# A nanobody against a bacterial DNA-binding protein

The surface in question combines one face of a helix, the loop that follows it, and a stretch of β-strand with a second helix and turn beside it. It belongs to a DNA-binding protein from Pseudomonadota, of which the sequence below may be one domain. The binder is a nanobody of 123 residues. All structures here are computed, as is every judgment that a mutation strengthens, weakens or preserves binding.

Target sequence: MKTVLFEVASLEKVMERTKAALRAGKPDKYAHVSFDSAAHMARIMTPLRWGIVEAMTGAGPLGVRELARRLGRDVSAVHADCAALVTSGVIDRTPEGKYLFPFDHVKVQFDLHARAA

Starting nanobody: QVQLVESGGGLVQAGGSLRLSCAASGSISNALVKGWYRQAPGKERELVAAILSDGSTIYADSVKGRFTISRDNAKNTVYLQMNSLKPEDTAVYYCNFKILPPFSGLKRTISYWGKGTPVTVSS

Co-folded model of the target and the binder:
Amino acid sequence: MKTVLFEVASLEKVMERTKAALRAGKPDKYAHVSFDSAAHMARIMTPLRWGIVEAMTGAGPLGVRELARRLGRDVSAVHADCAALVTSGVIDRTPEGKYLFPFDHVKVQFDLHARAA
Amino acid sequence: QVQLVESGGGLVQAGGSLRLSCAASGSISNALVKGWYRQAPGKERELVAAILSDGSTIYADSVKGRFTISRDNAKNTVYLQMNSLKPEDTAVYYCNFKILPPFSGLKRTISYWGKGTPVTVSS
């Protein structure tokens, strides 16, 4: 089972987390996709794009026509969303021209903190 | 795509030394971590040593003072100098690179693993 964690983390926090995981001495449990902010995540991951990721989770490589059929969506619109997801780095494009989300499980986790004085 | 190739493993007597090398083929940018893990039969894979992009190093307590990690960024290579080897160091040693993709508006870290190089330390 391959799990990805969608999170909010600056590059500095990604480095700190990486150091902490190394000090724990075990391989990483999850792959990570780290957004700069909750607003950044919302800009990339629209409701329709979440639908694409849900359909692709555990599905293996899918062509755009098959993905559109599963979603009940226009092929051209699905293709545009997949291209945007590839450009942002959320999903991959295979050499055969299919789209791939190489994970079976998605966790989404981040904290919002009160502003400090 | 990145492929990692380990070399330098083999059979050595206790108290001896080995130098492992791991070379990355393909394009690499934004490597966060280069490191070595090991897995003995019946055990979980454990960190041995890592060198981070800022040059800092992390060692497992069991190898501290005996092993030294180093890198050659021009060759995309990481090394593990293993001195004063003990039978407990017997394991398959795996190279691991953690990389940020070059066009990351996100920080999607990608982890690559070598196929492993066996090290056997006889008494």

Residues are numbered sequentially along each chain, not by an antibody scheme, and belong to the binder unless marked as the target's. Each round mutates the incumbent, the best design so far, and is compared with it.

In the starting model, CDR1 and CDR2 cover the helix at target M15, K19 and L22. Framework residues meet the loop at target G25 and P27, and CDR3 lies against the strand at target V33 to F35.

## CDR2 and its neighboring loops

Round 1 introduces S56G+K98S+L100S, which is predicted to make the nanobody bind far worse. S56 in CDR2 only grazes target K19, while K98 and L100 in CDR3 graze target D28 and L11. The variant has no reliable docked structure. Such light contacts do not explain so large a loss, though three smaller side chains may leave the loops less well supported.

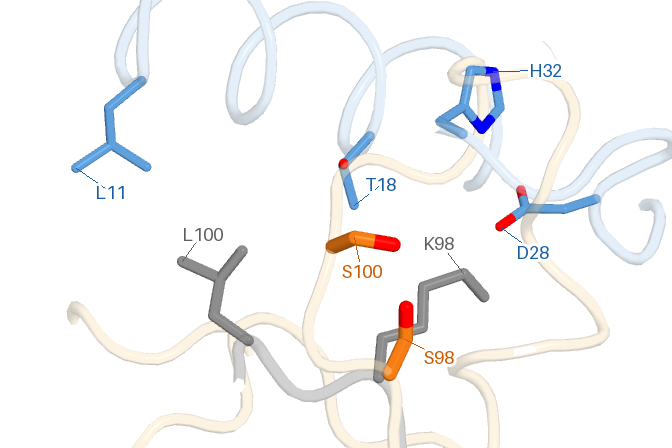
K98S and L100S on the earlier pose near target L11, T18, D28 and H32, with old side chains gray, new ones orange and target residues blue. Here and below, any dashes link polar atoms that lie close in one sampled model; a bond that most other predictions lack is treated as absent in the text.

In round 2, the K98L+S104G variant is predicted to keep about the same affinity. Position 98 trades a faint contact with target D28 for one with target T18. G104 brushes target H40, where serine had no steady partner. Neither native side chain seems essential here, and the incumbent stays.

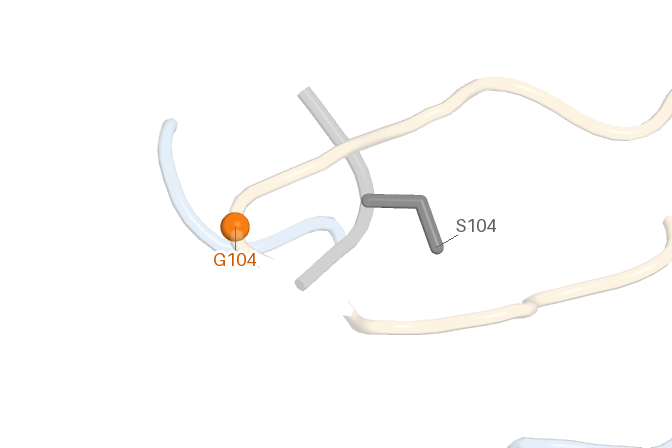
S104G, with the old binder laid onto the new pose and no target residue close enough to draw.

If the binder is given I58E+L100K, as in round 3, it is expected to bind less strongly. I58 in CDR2 rests on target L22 and R23, and L100 lies near target L11. Both become charged, and the variant cannot be placed with confidence. Charge beside either target leucine could be costly, but the two effects are not separated.

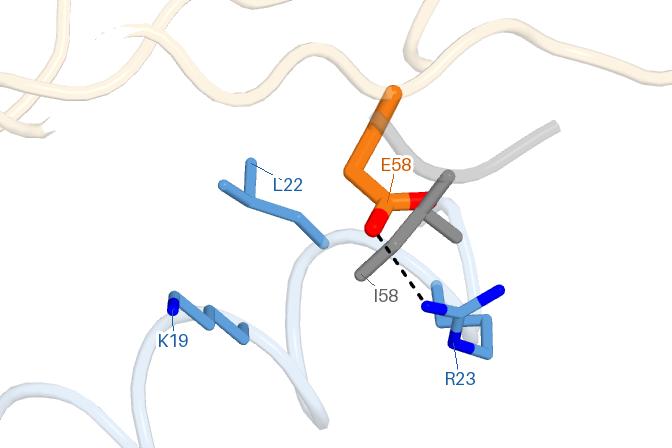
I58E beside target K19, L22 and R23.

Round 4 makes A50P+L106I, and predicted binding weakens. A50 in CDR2 touches target L22, while L106 in CDR3 nestles among target V33, F35, S88, G89 and V90. No dependable pose remains. Proline removes a backbone hydrogen-bond donor and isoleucine branches closer to the backbone than leucine, so either could spoil the fit.

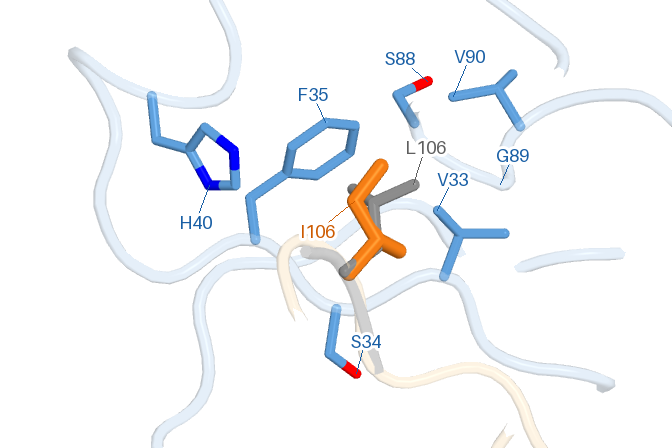
L106I among target V33, F35, S88, G89 and V90.

The L32Q+L100E variant of round 5 loses affinity in the prediction. L32 in CDR1 lies against target M15, and L100 skims target L11. The variant's placement is uncertain, but putting polar groups against this greasy part of the helix is a plausible cause.

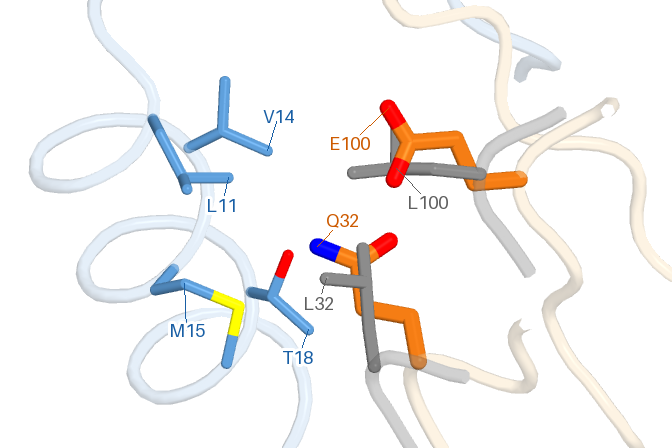
L32Q and L100E near target L11, V14, M15 and T18.

## The helix face and the strand beside it

With V33I alone, in round 6, the binder is expected to hold the target less strongly. Binder V33 in CDR1 packs against target L22, and the isoleucine version finds no convincing pose. Since the mutation adds only one carbon, the likely lesson is that this site has little spare room.

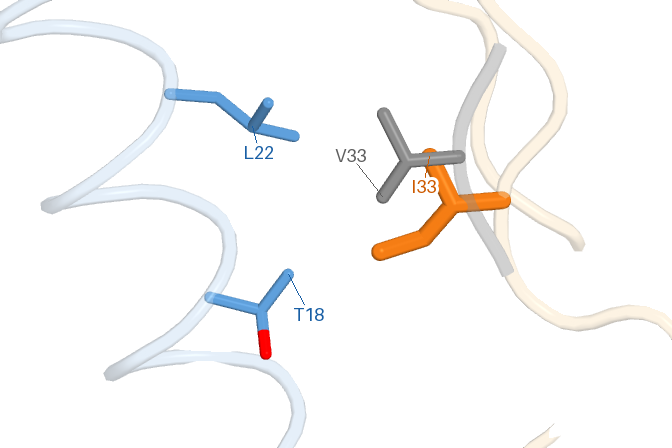
V33I next to target T18 and L22.

Round 7 tries I58L, which leaves predicted binding about the same. Leucine covers target L22 and R23 as isoleucine does, although L106 loses its contact with target V90. Position 58 appears to accept either hydrophobic shape. The incumbent keeps I58.

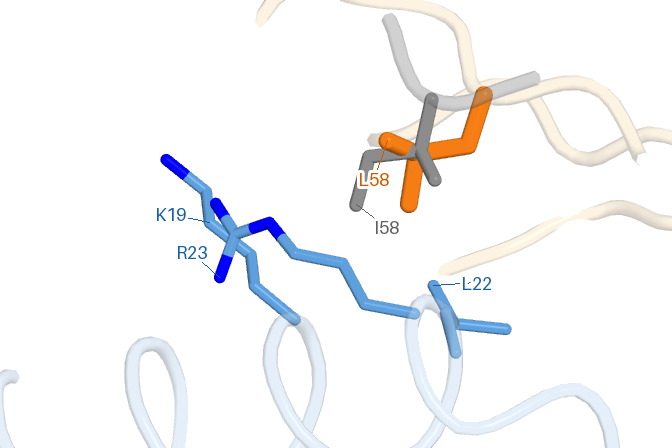
I58L beside target K19, L22 and R23.

In round 8, the R108L variant is predicted to lose affinity. R108 in CDR3 lies along target V33, hydrogen-bonds to the backbone of target G89 and forms a salt bridge with target D92. Leucine could imitate the packing but supply neither polar interaction, which probably explains why no well-defined complex emerges.

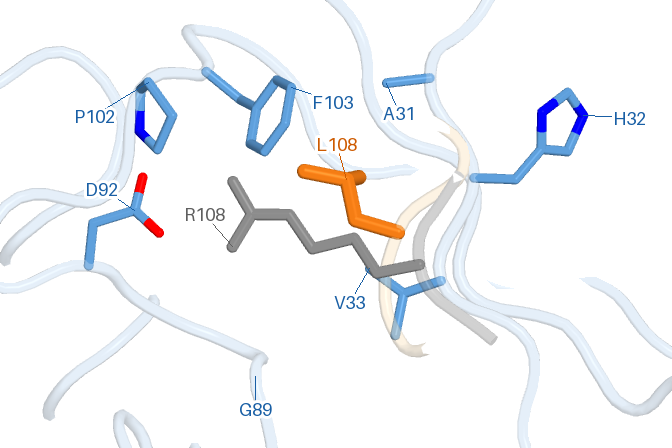
R108L on the earlier pose, near target V33, G89 and D92.

If the binder receives V33R+G105S, as in round 9, it is predicted to bind less strongly. A long, charged side chain replaces the valine against target L22, and serine replaces a CDR3 glycine that skims target D36 and H40. The docking becomes uncertain. Crowding at position 33 would agree with round 6, though G105S may contribute.

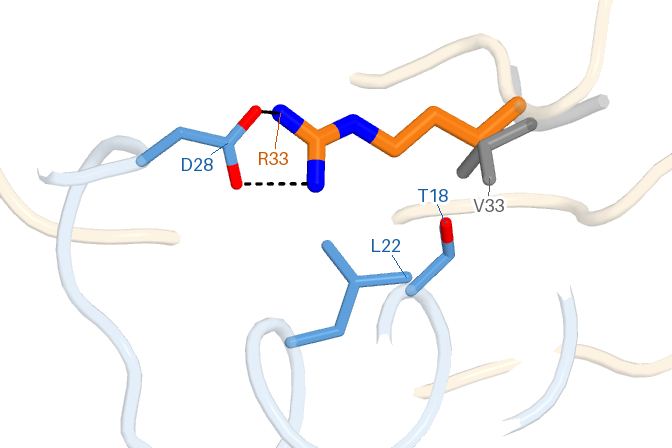
V33R near target T18, L22 and D28.

Round 10 combines V33Q+L52G+S53T, and computed binding is far worse. Binder V33 and L52 both cover target L22, with L52 also against target K19, while S53 just reaches target M15. No trustworthy pose is found. Making one hydrophobic side chain polar and deleting the other probably dismantles the packing around target L22, but the individual costs are unknown.

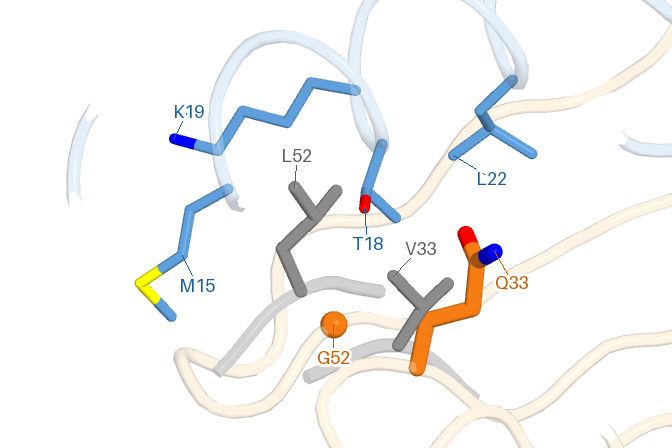
V33Q and L52G facing target M15, T18, K19 and L22.

The S56A+L100I+R108L variant of round 11 has lower predicted affinity. The first two mutations alter slight contacts with target K19 and L11, and the third again removes the arginine that reaches target G89 and D92. The complex is poorly defined. R108L is harmful alone, so this says little about its companions, and the starting design remains the incumbent.

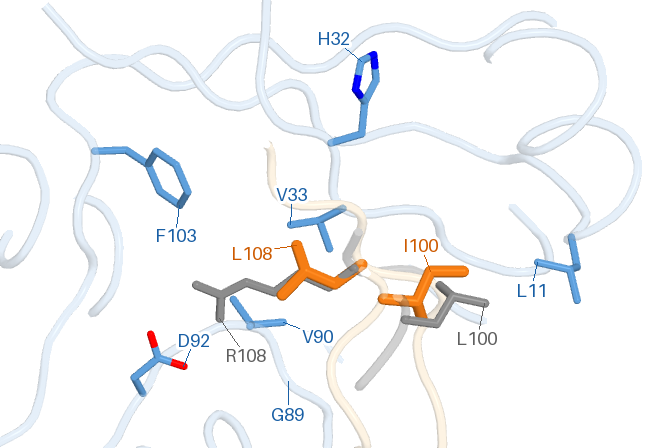
R108L and L100I, with target L11, V33, G89 and D92 among the residues drawn.

## Along CDR3

If the binder is changed by I28T+S104I, as in round 12, it is expected to bind more strongly. Position 28 in CDR1 has no steady target contact before or after. I104 brushes target H40, and the backbone of neighboring G105 gains a hydrogen bond to that histidine, while L106 loses target V90. A shift in the loop may account for the gain, though neither mutation is tested alone. Both enter the incumbent.

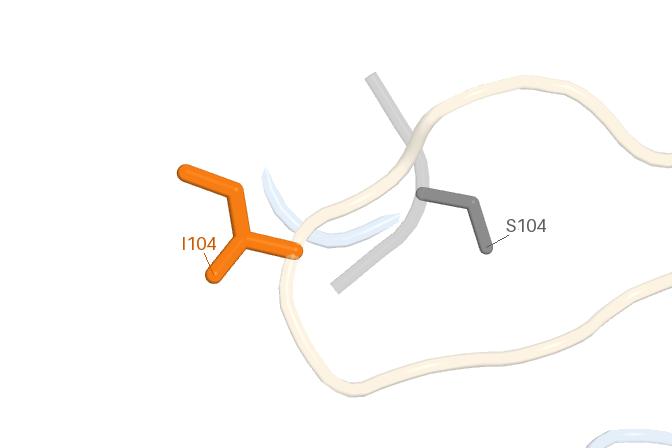
S104I, with the old binder laid onto the new pose and no target residue within drawing range.

Round 13 adds F103Y+I104T+S111D, which is predicted to improve binding. Y103 rests on target S88 and G89 as the phenylalanine did, and T104 still only grazes target H40. D111, replacing a serine with no steady contact, sits near the like charge of target D28, which would ordinarily be unfavorable. Elsewhere, K98 now packs on target T18. These contacts do not clearly explain the gain, but all three mutations are carried forward.

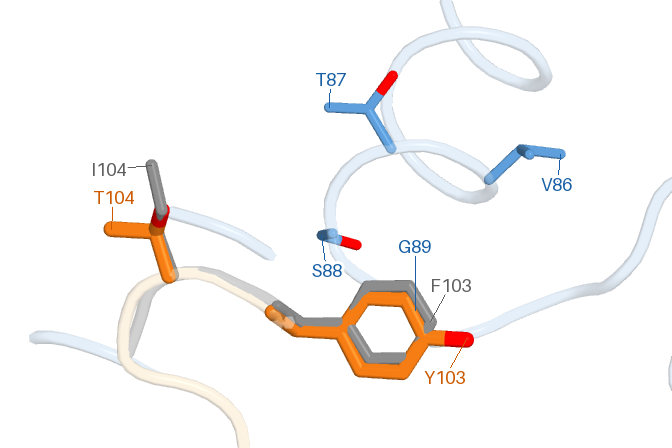
F103Y and I104T near target V86, T87, S88 and G89.

In round 14, the P102L+K107V variant gains predicted affinity. K107 had packed against target S10, L11, V14 and S34, hydrogen-bonded to the backbone of target A9 and formed a salt bridge with target D36. Valine keeps only the packing on target L11 and the backbone hydrogen bond with target S34. L102 lightly touches target L11, where proline had no steady contact.

The larger change is in the main chain: G105 and T109 now form backbone hydrogen bonds with target D36 and H32. L32 also reaches target T18, while A50 leaves target L22, L106 leaves target S88, and D54 loses its salt bridge with target K19. Valine favors extended backbones and removing proline frees the loop, so closer pairing with the target strand may outweigh the lost salt bridges. The pair joins the incumbent, with the credit undivided.

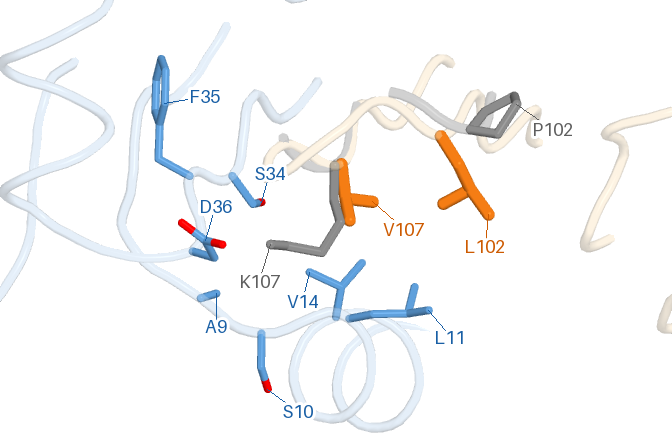
K107V and P102L near target A9, S10, L11, V14, S34 and D36.

With P101D, in round 15, the binder is expected to bind more strongly. Neither proline nor aspartate makes a steady target contact. However, L100 now packs against target L11, and I110 against target F103. The effect is probably indirect, through a loop shape that seats these hydrophobic residues better. D101 is retained.

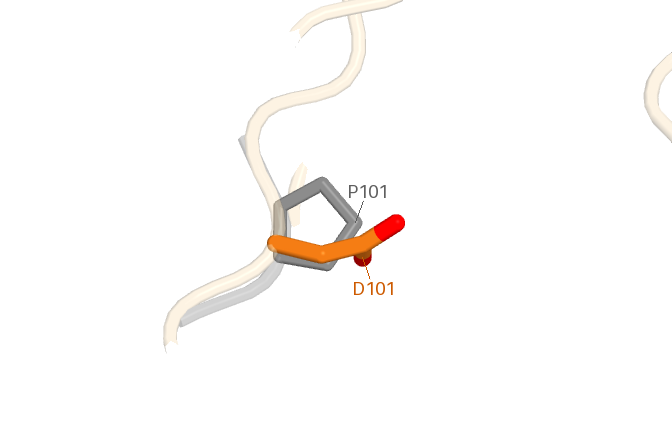
P101D, with no target residue near enough to be drawn.

Round 16 introduces L32V+L52W+R108N, which makes predicted binding far worse. It shortens the leucine on target M15 and T18, enlarges the one on target K19 and L22, and replaces the arginine that links target G89 and D92. No credible pose survives. Losing the arginine fits round 8, but both helix contacts may suffer too.

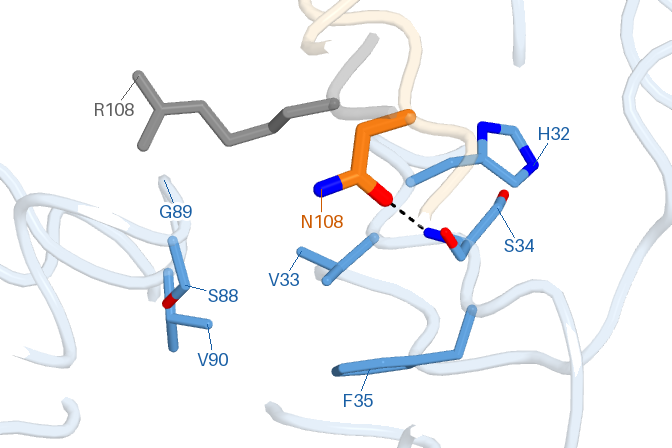
R108N near target H32, V33, S34, F35 and G89.

The T109V variant of round 17 keeps roughly the same computed affinity. Valine preserves the backbone hydrogen bond with target H32. Both side chains are β-branched and suit a strand, so the threonine hydroxyl appears dispensable. The incumbent retains T109.

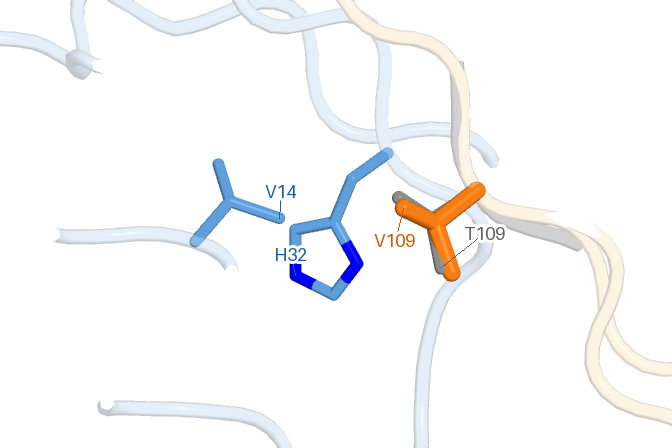
T109V beside target V14 and H32.

If the binder takes T104K, as in round 18, it is predicted to bind about as strongly. A glancing contact with target H40 becomes a hydrogen bond from the backbone of K104, without evident benefit. The position seems tolerant of varied side chains, and T104 stays.

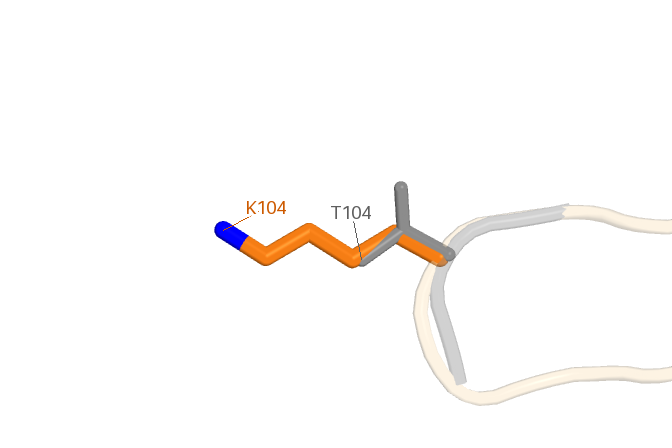
T104K, with no target residue close enough to show.

## The complete interface

The best design is the incumbent from round 15, carrying I28T+P101D+P102L+F103Y+S104T+K107V+S111D. It is predicted to bind far better than the starting nanobody, and its interface is modelled with confidence. In this model, L102 packs against target L11 and K98 forms a salt bridge with target D28.

Final nanobody: QVQLVESGGGLVQAGGSLRLSCAASGSTSNALVKGWYRQAPGKERELVAAILSDGSTIYADSVKGRFTISRDNAKNTVYLQMNSLKPEDTAVYYCNFKILDLYTGLVRTIDYWGKGTPVTVSS

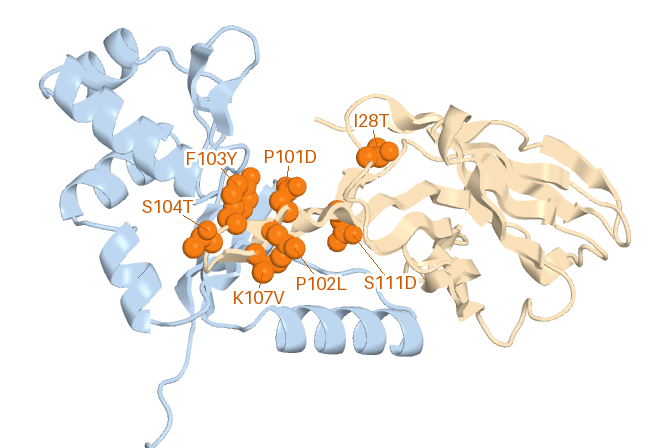
The final complex, with the target pale blue, the binder pale orange and side chains that differ from the start as orange spheres.

On the target helix, the predictions favor closely fitted hydrophobic side chains: L32 on target M15 and T18, and V33, L52 and isoleucine or leucine at 58 around target L22. Framework Y37, L47 and W113 cover the adjoining target loop.

Along the target strand, they favor an extended CDR3 whose backbone at 105, 107 and 109 pairs with target D36, S34 and H32. L100, L102 and V107 cluster on target L11, L106 covers target V33 and F35, and an aromatic residue at 103 rests on target S88 and G89. Arginine at 108 reaches target G89 and D92, while positions 104 and 109 allow some latitude.

The predictions argue against enlarging binder V33, replacing R108 or keeping proline at 101. Less certainly, since those mutations come in groups, they also discourage polar or charged replacements for the hydrophobic residues that cover the helix.